A tryptophan sits in a loop of ribosomal protein S18-alanine N-acetyltransferase from Actinomycetota, at a site that also offers a binder a phenylalanine, tyrosines, aliphatic patches and scattered charges. This enzyme was the target for a helical minibinder of 65 residues. Every structure and every effect on binding described here came from computation, not from experiment.

Target sequence: MRTVPALRAQVRLRPMCDADVDAVLALDALVHSTAWSPDFLRSHLDLPDSRTNLVAELNGGLVGHGALLVVADEGHVTTVAVTPDHQRMGVGRVLLAALCRDAGRRGLVAMTLEVRVSNAAAIALYRRFGFAPSGVRPGYYADDGEDALIMWIHDVGGPGFKARVDEEAGRG

Starting binder sequence: MSKEEAFDKVLDLLAKYGDKDEIPKEIKSDPDKALEKAREKFKNPEAIYLYLEAAQLYKQIKAQQ

Predicted complex (target, then binder):
């Protein structure tokens, strides 16, 4: 924790490109993220109007990635994943802040995501940004049959959303 | 890539998860219903998001006409 503010200041976000796909897939497998297929991820790079795909780099190395899918006026956070060595160091917060800001720039009115019911750390992070539980999807995760907690923000275009995102991005 | 090409590409990926002949018919007959019912129709996350995207693309294609 003592170096988290300095480490977050060094994290760089950039758009995902095709050359990143294999490393992103390896990261997802390592941290038991949702198992997106290679074809699914590459299709996202071909369809940028409705997608935002970011990679997070530290010292030139891939340390995380995050993704947003636009469906109508809603932003669906499909991934926030961070390498084990850099978890709890603010990388997930940086990624999530960028996706929330992207949703605001796009004029979206809501955001949603699914998260393993057992992932207390991720749930706590999402709650800080204003995501609230709204239900459960039984057996959502194919690898072990774990349920997903469904979380929503309904005030993306409303008062205080930008201030809340800026506060969390600056937490240090 | 045109929206029509994107729609066909997404349908090709989606065919892995369901009836390749019936899914396009369902989407085209009522894309708003498809958007509402995606998570009832599929349990697999990838299938859900491909179905949502296909339905949204079809709506956009029709809106251009």
């Amino acid at each position: 924790m003592r170096t988290v503010p300095a480490l977050r200041a060094q994290v760089r976000l950039r758009p995902m490109c095709d050359a990143d796909v294999d490393a992103v897939l390896a990261l997802d497998a390592l941290v038991h993220s949702t198992a997106w297929s290679p074809d699914f991820l590459r299709s996202h790079l071909d369809l940028p109007d409705s997608r935002t795909n970011l990679v997070a780099e530290l010292n030139g190395g891939l340390v995380g990635h995050g993704a947003l899918l636009v469906v109508a006026d809603e932003g669906h956070v499909t991934t926030v994943a961070v390498t084990p060595d850099h978890q709890r160091m603010g990388v997930g917060r940086v990624l999530l802040a960028a996706l929330c800001r992207d949703a605001g720039r796009r004029g979206l009115v809501a955001m949603t995501l699914e998260v393993r019911v057992s992932n207390a750390a991720a749930i706590a992070l999402y709650r800080r940004f204003g995501f609230a539980p709204s239900g459960v999807r039984p057996g959502y995760y194919a690898d072990d049959g774990e349920d997903a907690l469904i979380m929503w923000i309904h005030d993306v275009g409303g008062p205080g959303f930008k201030a809340r995102v800026d506060e969390e991005a600056g937490r240090g | 890539m045109s929206k029509e090409e994107a729609f066909d590409k997404v349908l090709d990926l989606l065919a892995k998860y369901g009836d390749k002949d019936e899914i396009p018919k369902e989407i085209k007959s009522d894309p708003d219903k498809a958007l509402e019912k995606a998570r009832e129709k599929f349990k697999n996350p990838e299938a859900i998001y491909l179905y949502l995207e296909a339905a949204q693309l079809y709506k956009q294609i029709k809106a251009q006409q």

In the starting model, the binder's helix 4 ran across the site from target Trp36 and Phe40 to Val71 and Ala72. Helix 1 met target Asp39 and Asp46, while helix 3 reached target His76, Glu114 and Arg137. Each mutant was compared with the parent, meaning the best design up to that point.

## Mutant 1: position 6

Glutamine in place of Ala6, in binder helix 1, left predicted binding essentially unchanged. Alanine had only grazed target Leu47, whereas the longer glutamine rested against it. That extra contact apparently counted for little, and the starting design remained the parent.

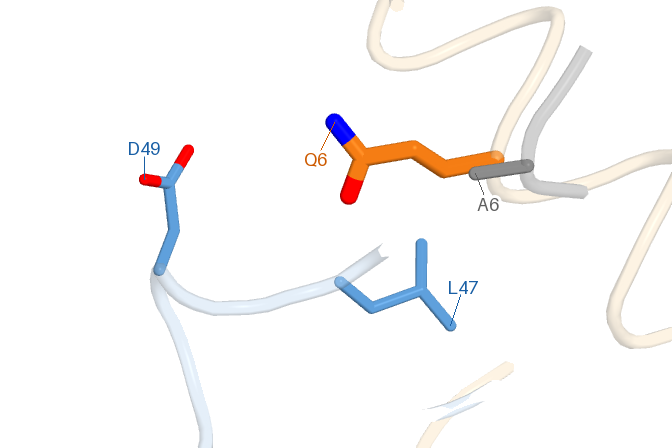
Glutamine in place of binder Ala6 near target Leu47 and Asp49, with the old side chain gray, the new one orange and target residues blue. Here and below, any dashes link polar atoms that lie close in one sampled model; only those that persist from model to model count as bonds in the text.

## Mutant 2: positions 9, 39, 43 and 56

This mutant combined phenylalanine in place of Lys9, tyrosine in place of Arg39, proline in place of Lys43 and glutamate in place of Gln56. The predicted loss was large.

In the parent, Lys9 and Arg39 had formed salt bridges with target Asp46 and Glu114, respectively. The loop residue Lys43 had brushed target Tyr140, and Gln56 had hydrogen-bonded to the target backbone at Val70 and Ala72. Removing positive charges opposite acidic residues plausibly hurt, but the mutant could not be placed reliably, and no single edit could be blamed. It was discarded.

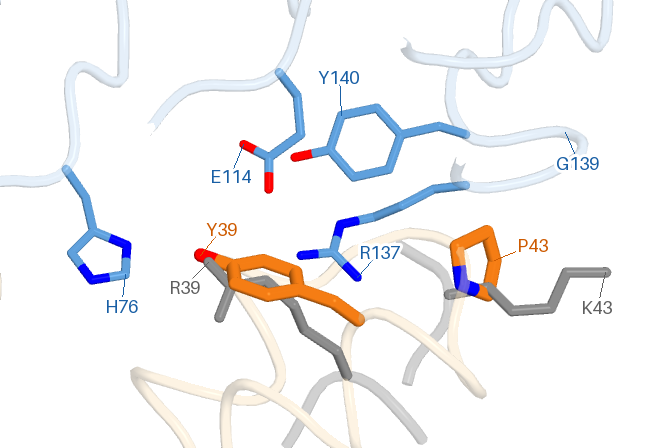
Tyrosine in place of binder Arg39 and proline in place of Lys43, laid onto the parent's pose near target His76, Glu114, Arg137 and Tyr140.

## Mutant 3: position 39

With methionine in place of Arg39, in helix 3, the binder greatly underperformed in silico. Methionine still lay against target Arg137 and removed a close approach of like charges, but it gave up the hydrogen bond to target His76 and the salt bridge with Glu114. Binder Gln56 also lost its bond to the backbone of target Ala72. Packing alone seemed insufficient in this polar corner, and the edit was dropped.

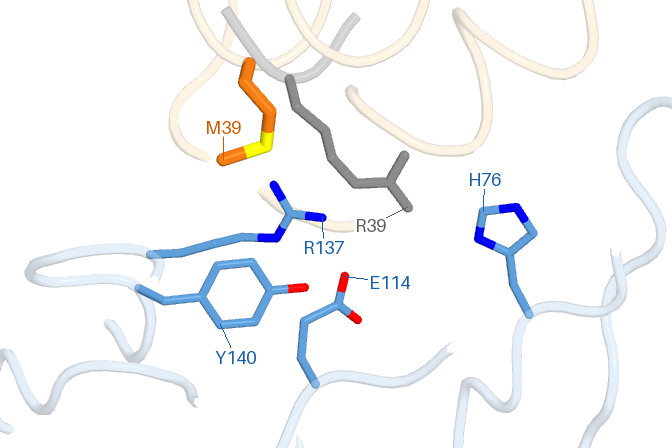
Methionine in place of binder Arg39, with target His76, Glu114, Arg137 and Tyr140.

## Mutant 4: positions 6, 39 and 45

Glutamine in place of Ala6, tyrosine in place of Arg39 and arginine in place of Pro45 together gave a predicted gain.

Binder Gln6 contacted target Leu47 and this time also hydrogen-bonded to Asp49. Binder Tyr39 leaned on target Arg137 and, unlike methionine, hydrogen-bonded to Glu114. In helix 4, Pro45 had touched target Thr34, Trp36 and Tyr140; arginine traded Thr34 for Tyr141 and added a hydrogen bond to Tyr140. Glutamine alone had been neutral, which suggested that the other edits, or the combination, mattered. All three were carried forward in the new parent.

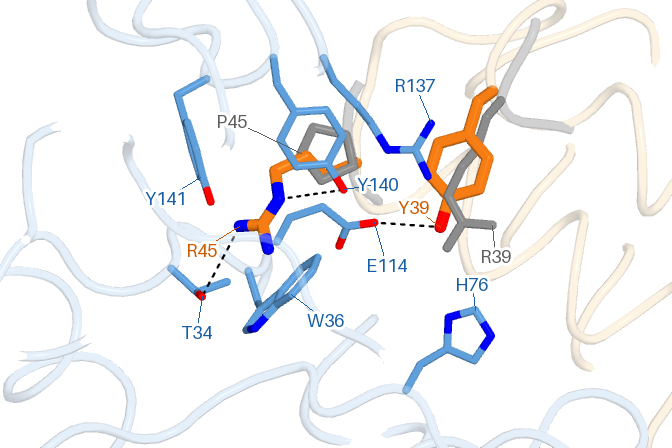
Arginine in place of binder Pro45 and tyrosine in place of Arg39, near target Trp36, Glu114, Arg137, Tyr140 and Tyr141.

## Mutant 5: positions 46, 53 and 56

Helix 4 received tryptophan in place of Glu46, tryptophan in place of Glu53 and valine in place of Gln56. A large predicted loss followed.

Binder Glu46 had lain against target Trp36 and Phe40 while hydrogen-bonding to Ser37. Binder Glu53 had bonded to target Ser50 and paired with Arg51, and binder Gln56 had contacted target Val71 and Ala72. Bulky rings probably could not replace the carboxylates' polar interactions, though no dependable arrangement emerged to confirm this. The parent was retained.

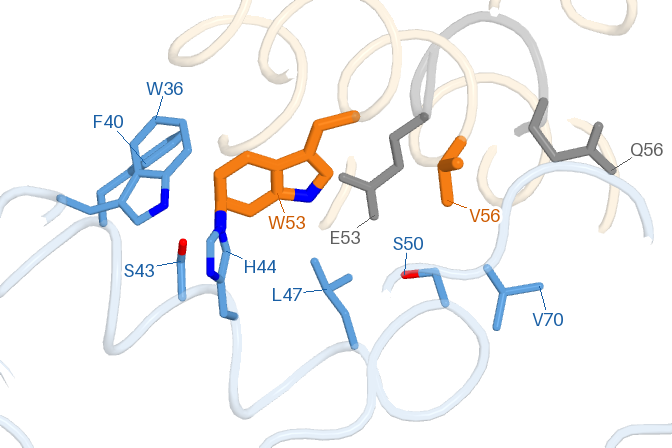
Tryptophan in place of binder Glu53 and valine in place of Gln56, with target Trp36, Phe40, Leu47, Ser50 and Val70.

## Mutant 6: positions 9, 46 and 53

Carrying tyrosine in place of Lys9, glycine in place of Glu46 and tyrosine in place of Glu53, the binder underperformed in silico by a wide margin. The edits removed the partners of target Asp46, Ser37 and Arg51, and glycine may also have loosened helix 4. The binder's placement was too uncertain to separate these possibilities, and none of the edits was kept.

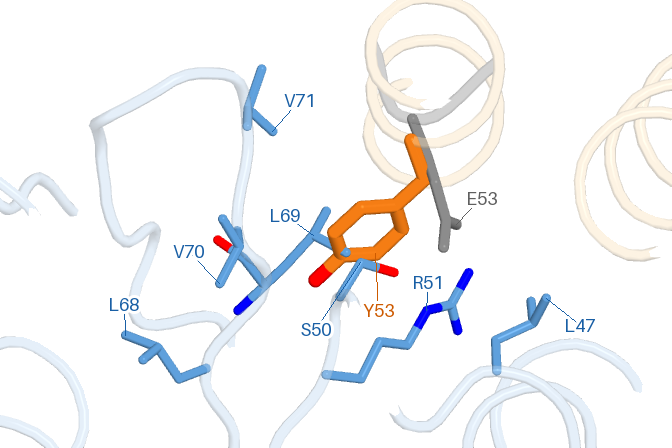
Tyrosine in place of binder Glu53, laid onto the parent's pose near target Leu47, Ser50, Arg51 and Leu69.

## Mutant 7: positions 6, 13 and 46

The edits were glutamate in place of Gln6, glutamate in place of Leu13 and glycine in place of Glu46. They brought a steep predicted loss.

Binder Glu6 kept contact with target Leu47 but lost the bond to Asp49, now a like charge. Binder Gly46 merely skimmed target Thr34 and Trp36. The binder shifted, and its position 13, formerly against target Asp39, took over the contacts with Ser37 and Phe40. New contacts elsewhere apparently did not offset the losses, which included the salt bridge from binder Lys9 to target Asp46. The parent stood.

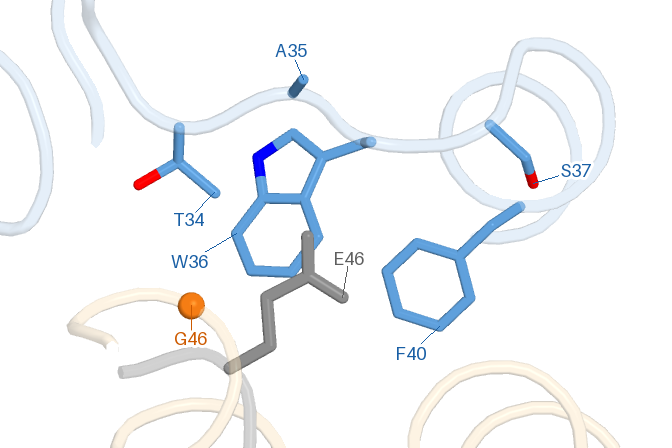
Glycine in place of binder Glu46, with target Thr34, Trp36, Ser37 and Phe40.

## Mutant 8: position 57

The mutant with tyrosine in place of Leu57, in helix 4, outperformed the parent in silico. Leucine had made no lasting contact with the target. Tyrosine reached the target loop at Leu47, Asp49 and Ser50, hydrogen-bonding to both the backbone and side chain of Ser50. Binder Gln6 also engaged target Asp49 more fully. A long ring with a polar tip seemed well matched to this partly hydrophobic, partly polar loop, and the mutant became the parent.

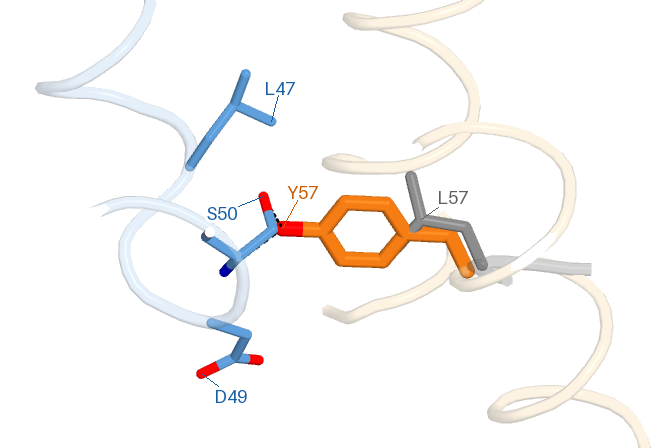
Tyrosine in place of binder Leu57, with target Leu47, Asp49 and Ser50.

## Mutant 9: positions 35, 48, 51 and 56

Arginine in place of Leu35, glutamine in place of Ile48, methionine in place of Tyr51 and aspartate in place of Gln56 yielded a predicted gain.

In helix 3, Leu35 had hardly reached target Val71; arginine settled against it and formed a salt bridge with target Glu74. In helix 4, Gln48 turned a glancing contact with target Tyr140 into a hydrogen bond. Position 51 had no persistent target contact before or after, and Asp56 preserved glutamine's contacts with target Val71 and Ala72. Binder Tyr39 lost its bond to target Glu114. The new polar pairings offered a likely explanation, although no edit was tested alone. All four passed into the new parent.

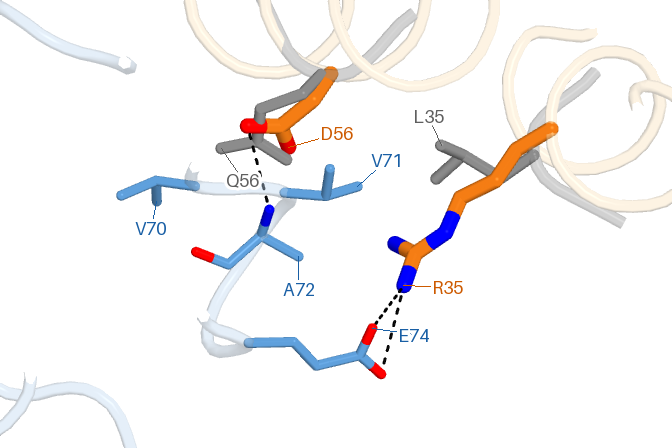
Aspartate in place of binder Gln56 and arginine in place of Leu35, with target Val70, Val71, Ala72 and Glu74.

## Mutant 10: position 10

Tyrosine in place of Val10, in helix 1, caused a large predicted loss. Valine had sat against target Leu47, and the mutant had no trustworthy modelled position. The ring may have been too large for that space, but there were no reliable contacts to show it. Valine stayed.

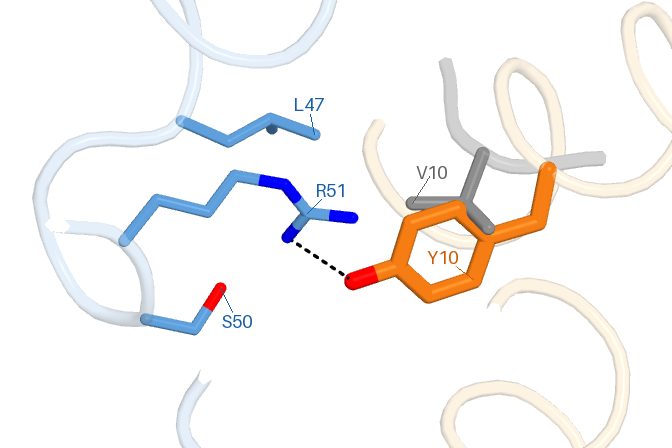
Tyrosine in place of binder Val10, with target Leu47, Ser50 and Arg51.

## Mutant 11: position 9

With threonine in place of Lys9, also in helix 1, the binder heavily underperformed in silico. Lysine had stretched along target Ser43, Asp46 and Leu47 and formed a salt bridge with Asp46. Short, uncharged threonine retained only Leu47, and binder Tyr57 lost its bond to the backbone of target Ser50. Reach and positive charge both appeared useful here, so lysine remained in the parent.

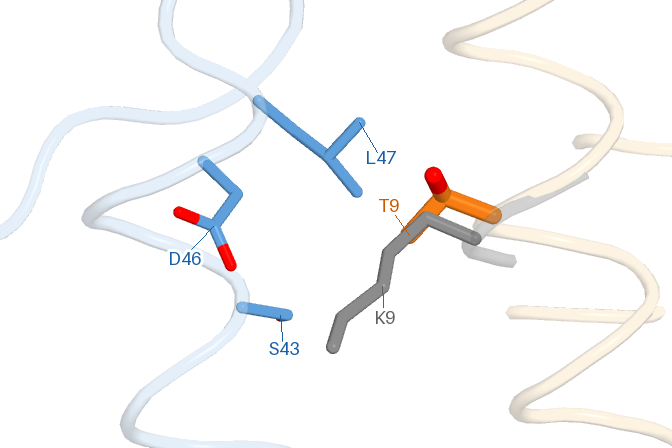
Threonine in place of binder Lys9, with target Ser43, Asp46 and Leu47.

## Mutant 12: position 57

Leucine in place of Tyr57 restored the starting residue, at a large predicted loss. This position's contacts with target Leu47, Asp49 and Ser50 disappeared, as did a salt bridge from binder Lys3 to target Asp49. The reversal agreed with mutant 8 and suggested that tyrosine also helped seat helix 1 against the loop. Tyrosine was kept.

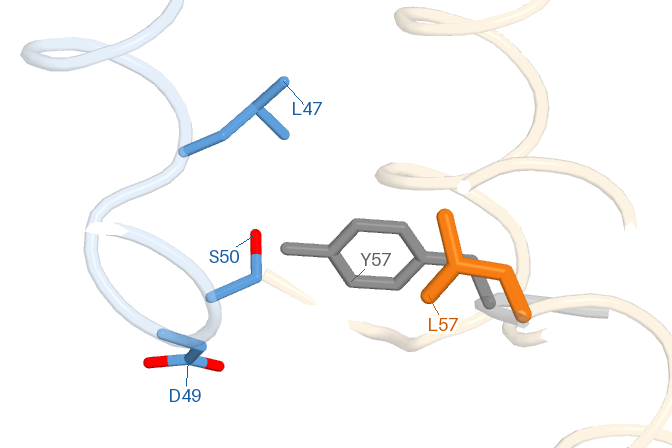
Leucine in place of binder Tyr57, with target Leu47, Asp49 and Ser50.

## Mutant 13: position 56

For leucine in place of Asp56, in helix 4, the predicted loss was severe. Leucine touched target Val70 and Ala72 but gave up Val71 and the hydrogen bond to the Ala72 backbone. Farther away, binder Arg35 and Tyr39 lost packing contacts, and binder Arg45 came close to the like charge of target Arg137. Despite the neighbouring valines, this spot seemed to favor a polar side chain able to bond to the backbone. The parent kept aspartate.

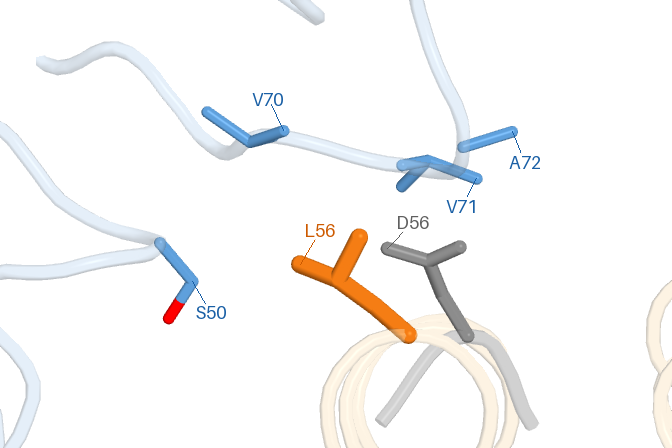
Leucine in place of binder Asp56, with target Ser50, Val70, Val71 and Ala72.

## Mutant 14: position 50

The binder with tryptophan in place of Leu50, in helix 4, underperformed in silico. Tryptophan kept leucine's contact with target Phe40 and added Ser43. Nearby binder residues also gained contacts, but binder Met1, Lys3 and Gln6 lost theirs with target Asp46, Asp49 and Pro48, respectively. The larger ring may have improved local packing at the expense of the binder's N-terminal end. It was not adopted.

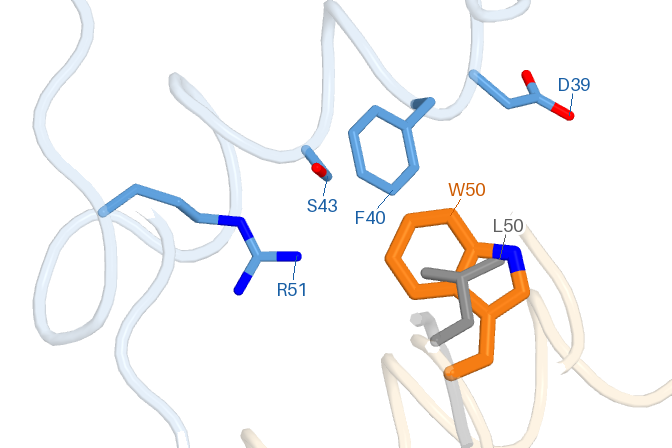
Tryptophan in place of binder Leu50, with target Asp39, Phe40, Ser43 and Arg51.

## Mutant 15: positions 6, 9, 45 and 49

Lysine in place of Gln6, glutamate in place of Lys9, proline in place of Arg45 and lysine in place of Tyr49 produced a large predicted loss.

In the parent, Gln6 had gripped the target loop from Leu47 to Asp49, and Arg45 had bonded to target Thr34, Tyr140 and Glu114. Binder Tyr49 had nestled among target Trp36, Leu69, His76 and Thr78, hydrogen-bonding to His76 and Glu114. Besides removing these side chains, the edits reversed the charge facing target Asp46. No credible complex was modelled, so the cause remained unresolved, and the parent was unchanged.

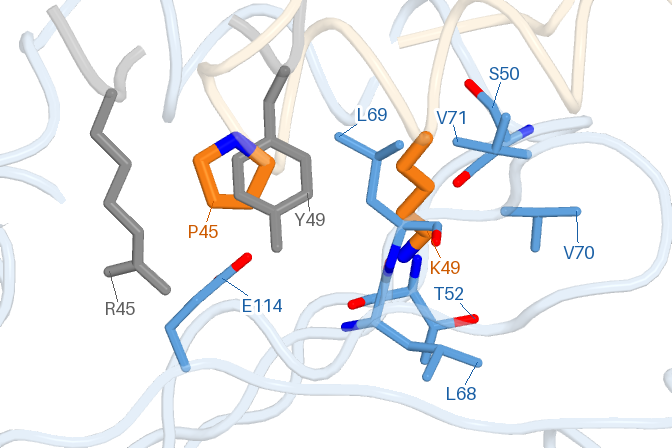
Proline in place of binder Arg45 and lysine in place of Tyr49, laid onto the parent's pose with target Ser50, Leu69, Val71 and Glu114.

## Mutant 16: positions 6, 45, 49 and 56

This mutant carried lysine in place of Gln6, proline in place of Arg45, lysine in place of Tyr49 and lysine in place of Asp56. It sharply underperformed in silico.

Again the binder could not be positioned with confidence, even with its Lys9 intact. Losing the contacts around target Trp36 and Glu114 was a plausible cause shared with mutant 15, though the lysines facing target Asp49 and Ala72 could also have contributed. These edits were discarded.

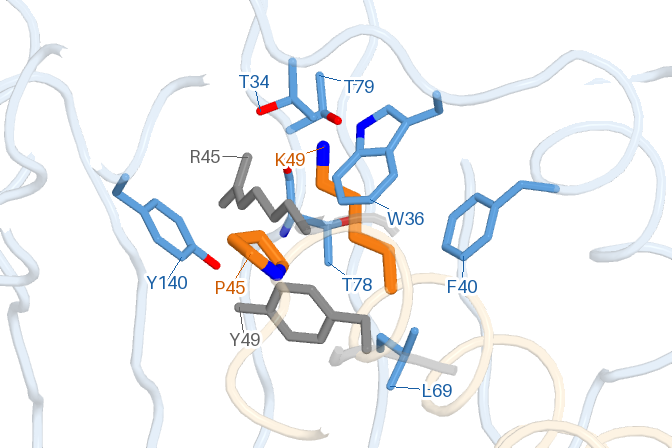
Proline in place of binder Arg45 and lysine in place of Tyr49, laid onto the parent's pose with target Thr34, Trp36, Phe40, Leu69, Thr78 and Tyr140.

## The resulting design

The best design was mutant 9, which also carried the edits of mutants 4 and 8. It far outperformed the starting binder in silico, and its interface was predicted with confidence.

Final binder sequence: MSKEEQFDKVLDLLAKYGDKDEIPKEIKSDPDKAREKAYEKFKNREAQYLMLEAADYYKQIKAQQ

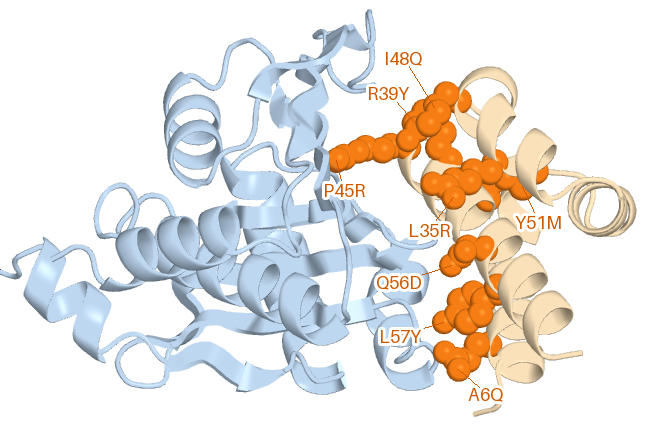
The whole final complex, with the target pale blue, the binder pale orange and side chains that differ from the start as orange spheres.

## What the predictions favored

The predictions favored an interface centred on binder helix 4. Its Tyr49 lay among target Trp36, Leu69 and His76, its Leu50 and Leu52 covered target Phe40 and Val71, and its Glu46 and Glu53 paired with target Ser37 and Arg51. Of these binder residues, only Leu50 was edited alone, so the others' roles were less certain.

Single edits gave the clearest preferences: tyrosine at binder position 57 for the target loop around Ser50, a long positive side chain at 9 for target Asp46, and hydrogen-bonding side chains at 56, for the backbone of target Ala72, and at 39, near target Glu114 and Arg137. Glutamines at 6 and 48 and arginines at 35 and 45 added polar contacts with target Asp49, Tyr140, Glu74 and Glu114, but their predicted gains came only in combinations.

The changes to avoid, by these predictions, were bulky rings at binder positions 10 and 50, purely hydrophobic side chains at 39 and 56, and combinations that stripped out Glu46, Tyr49 or Glu53. Across most of the site, the favored side chains packed against the target while also supplying a hydrogen bond or a complementary charge.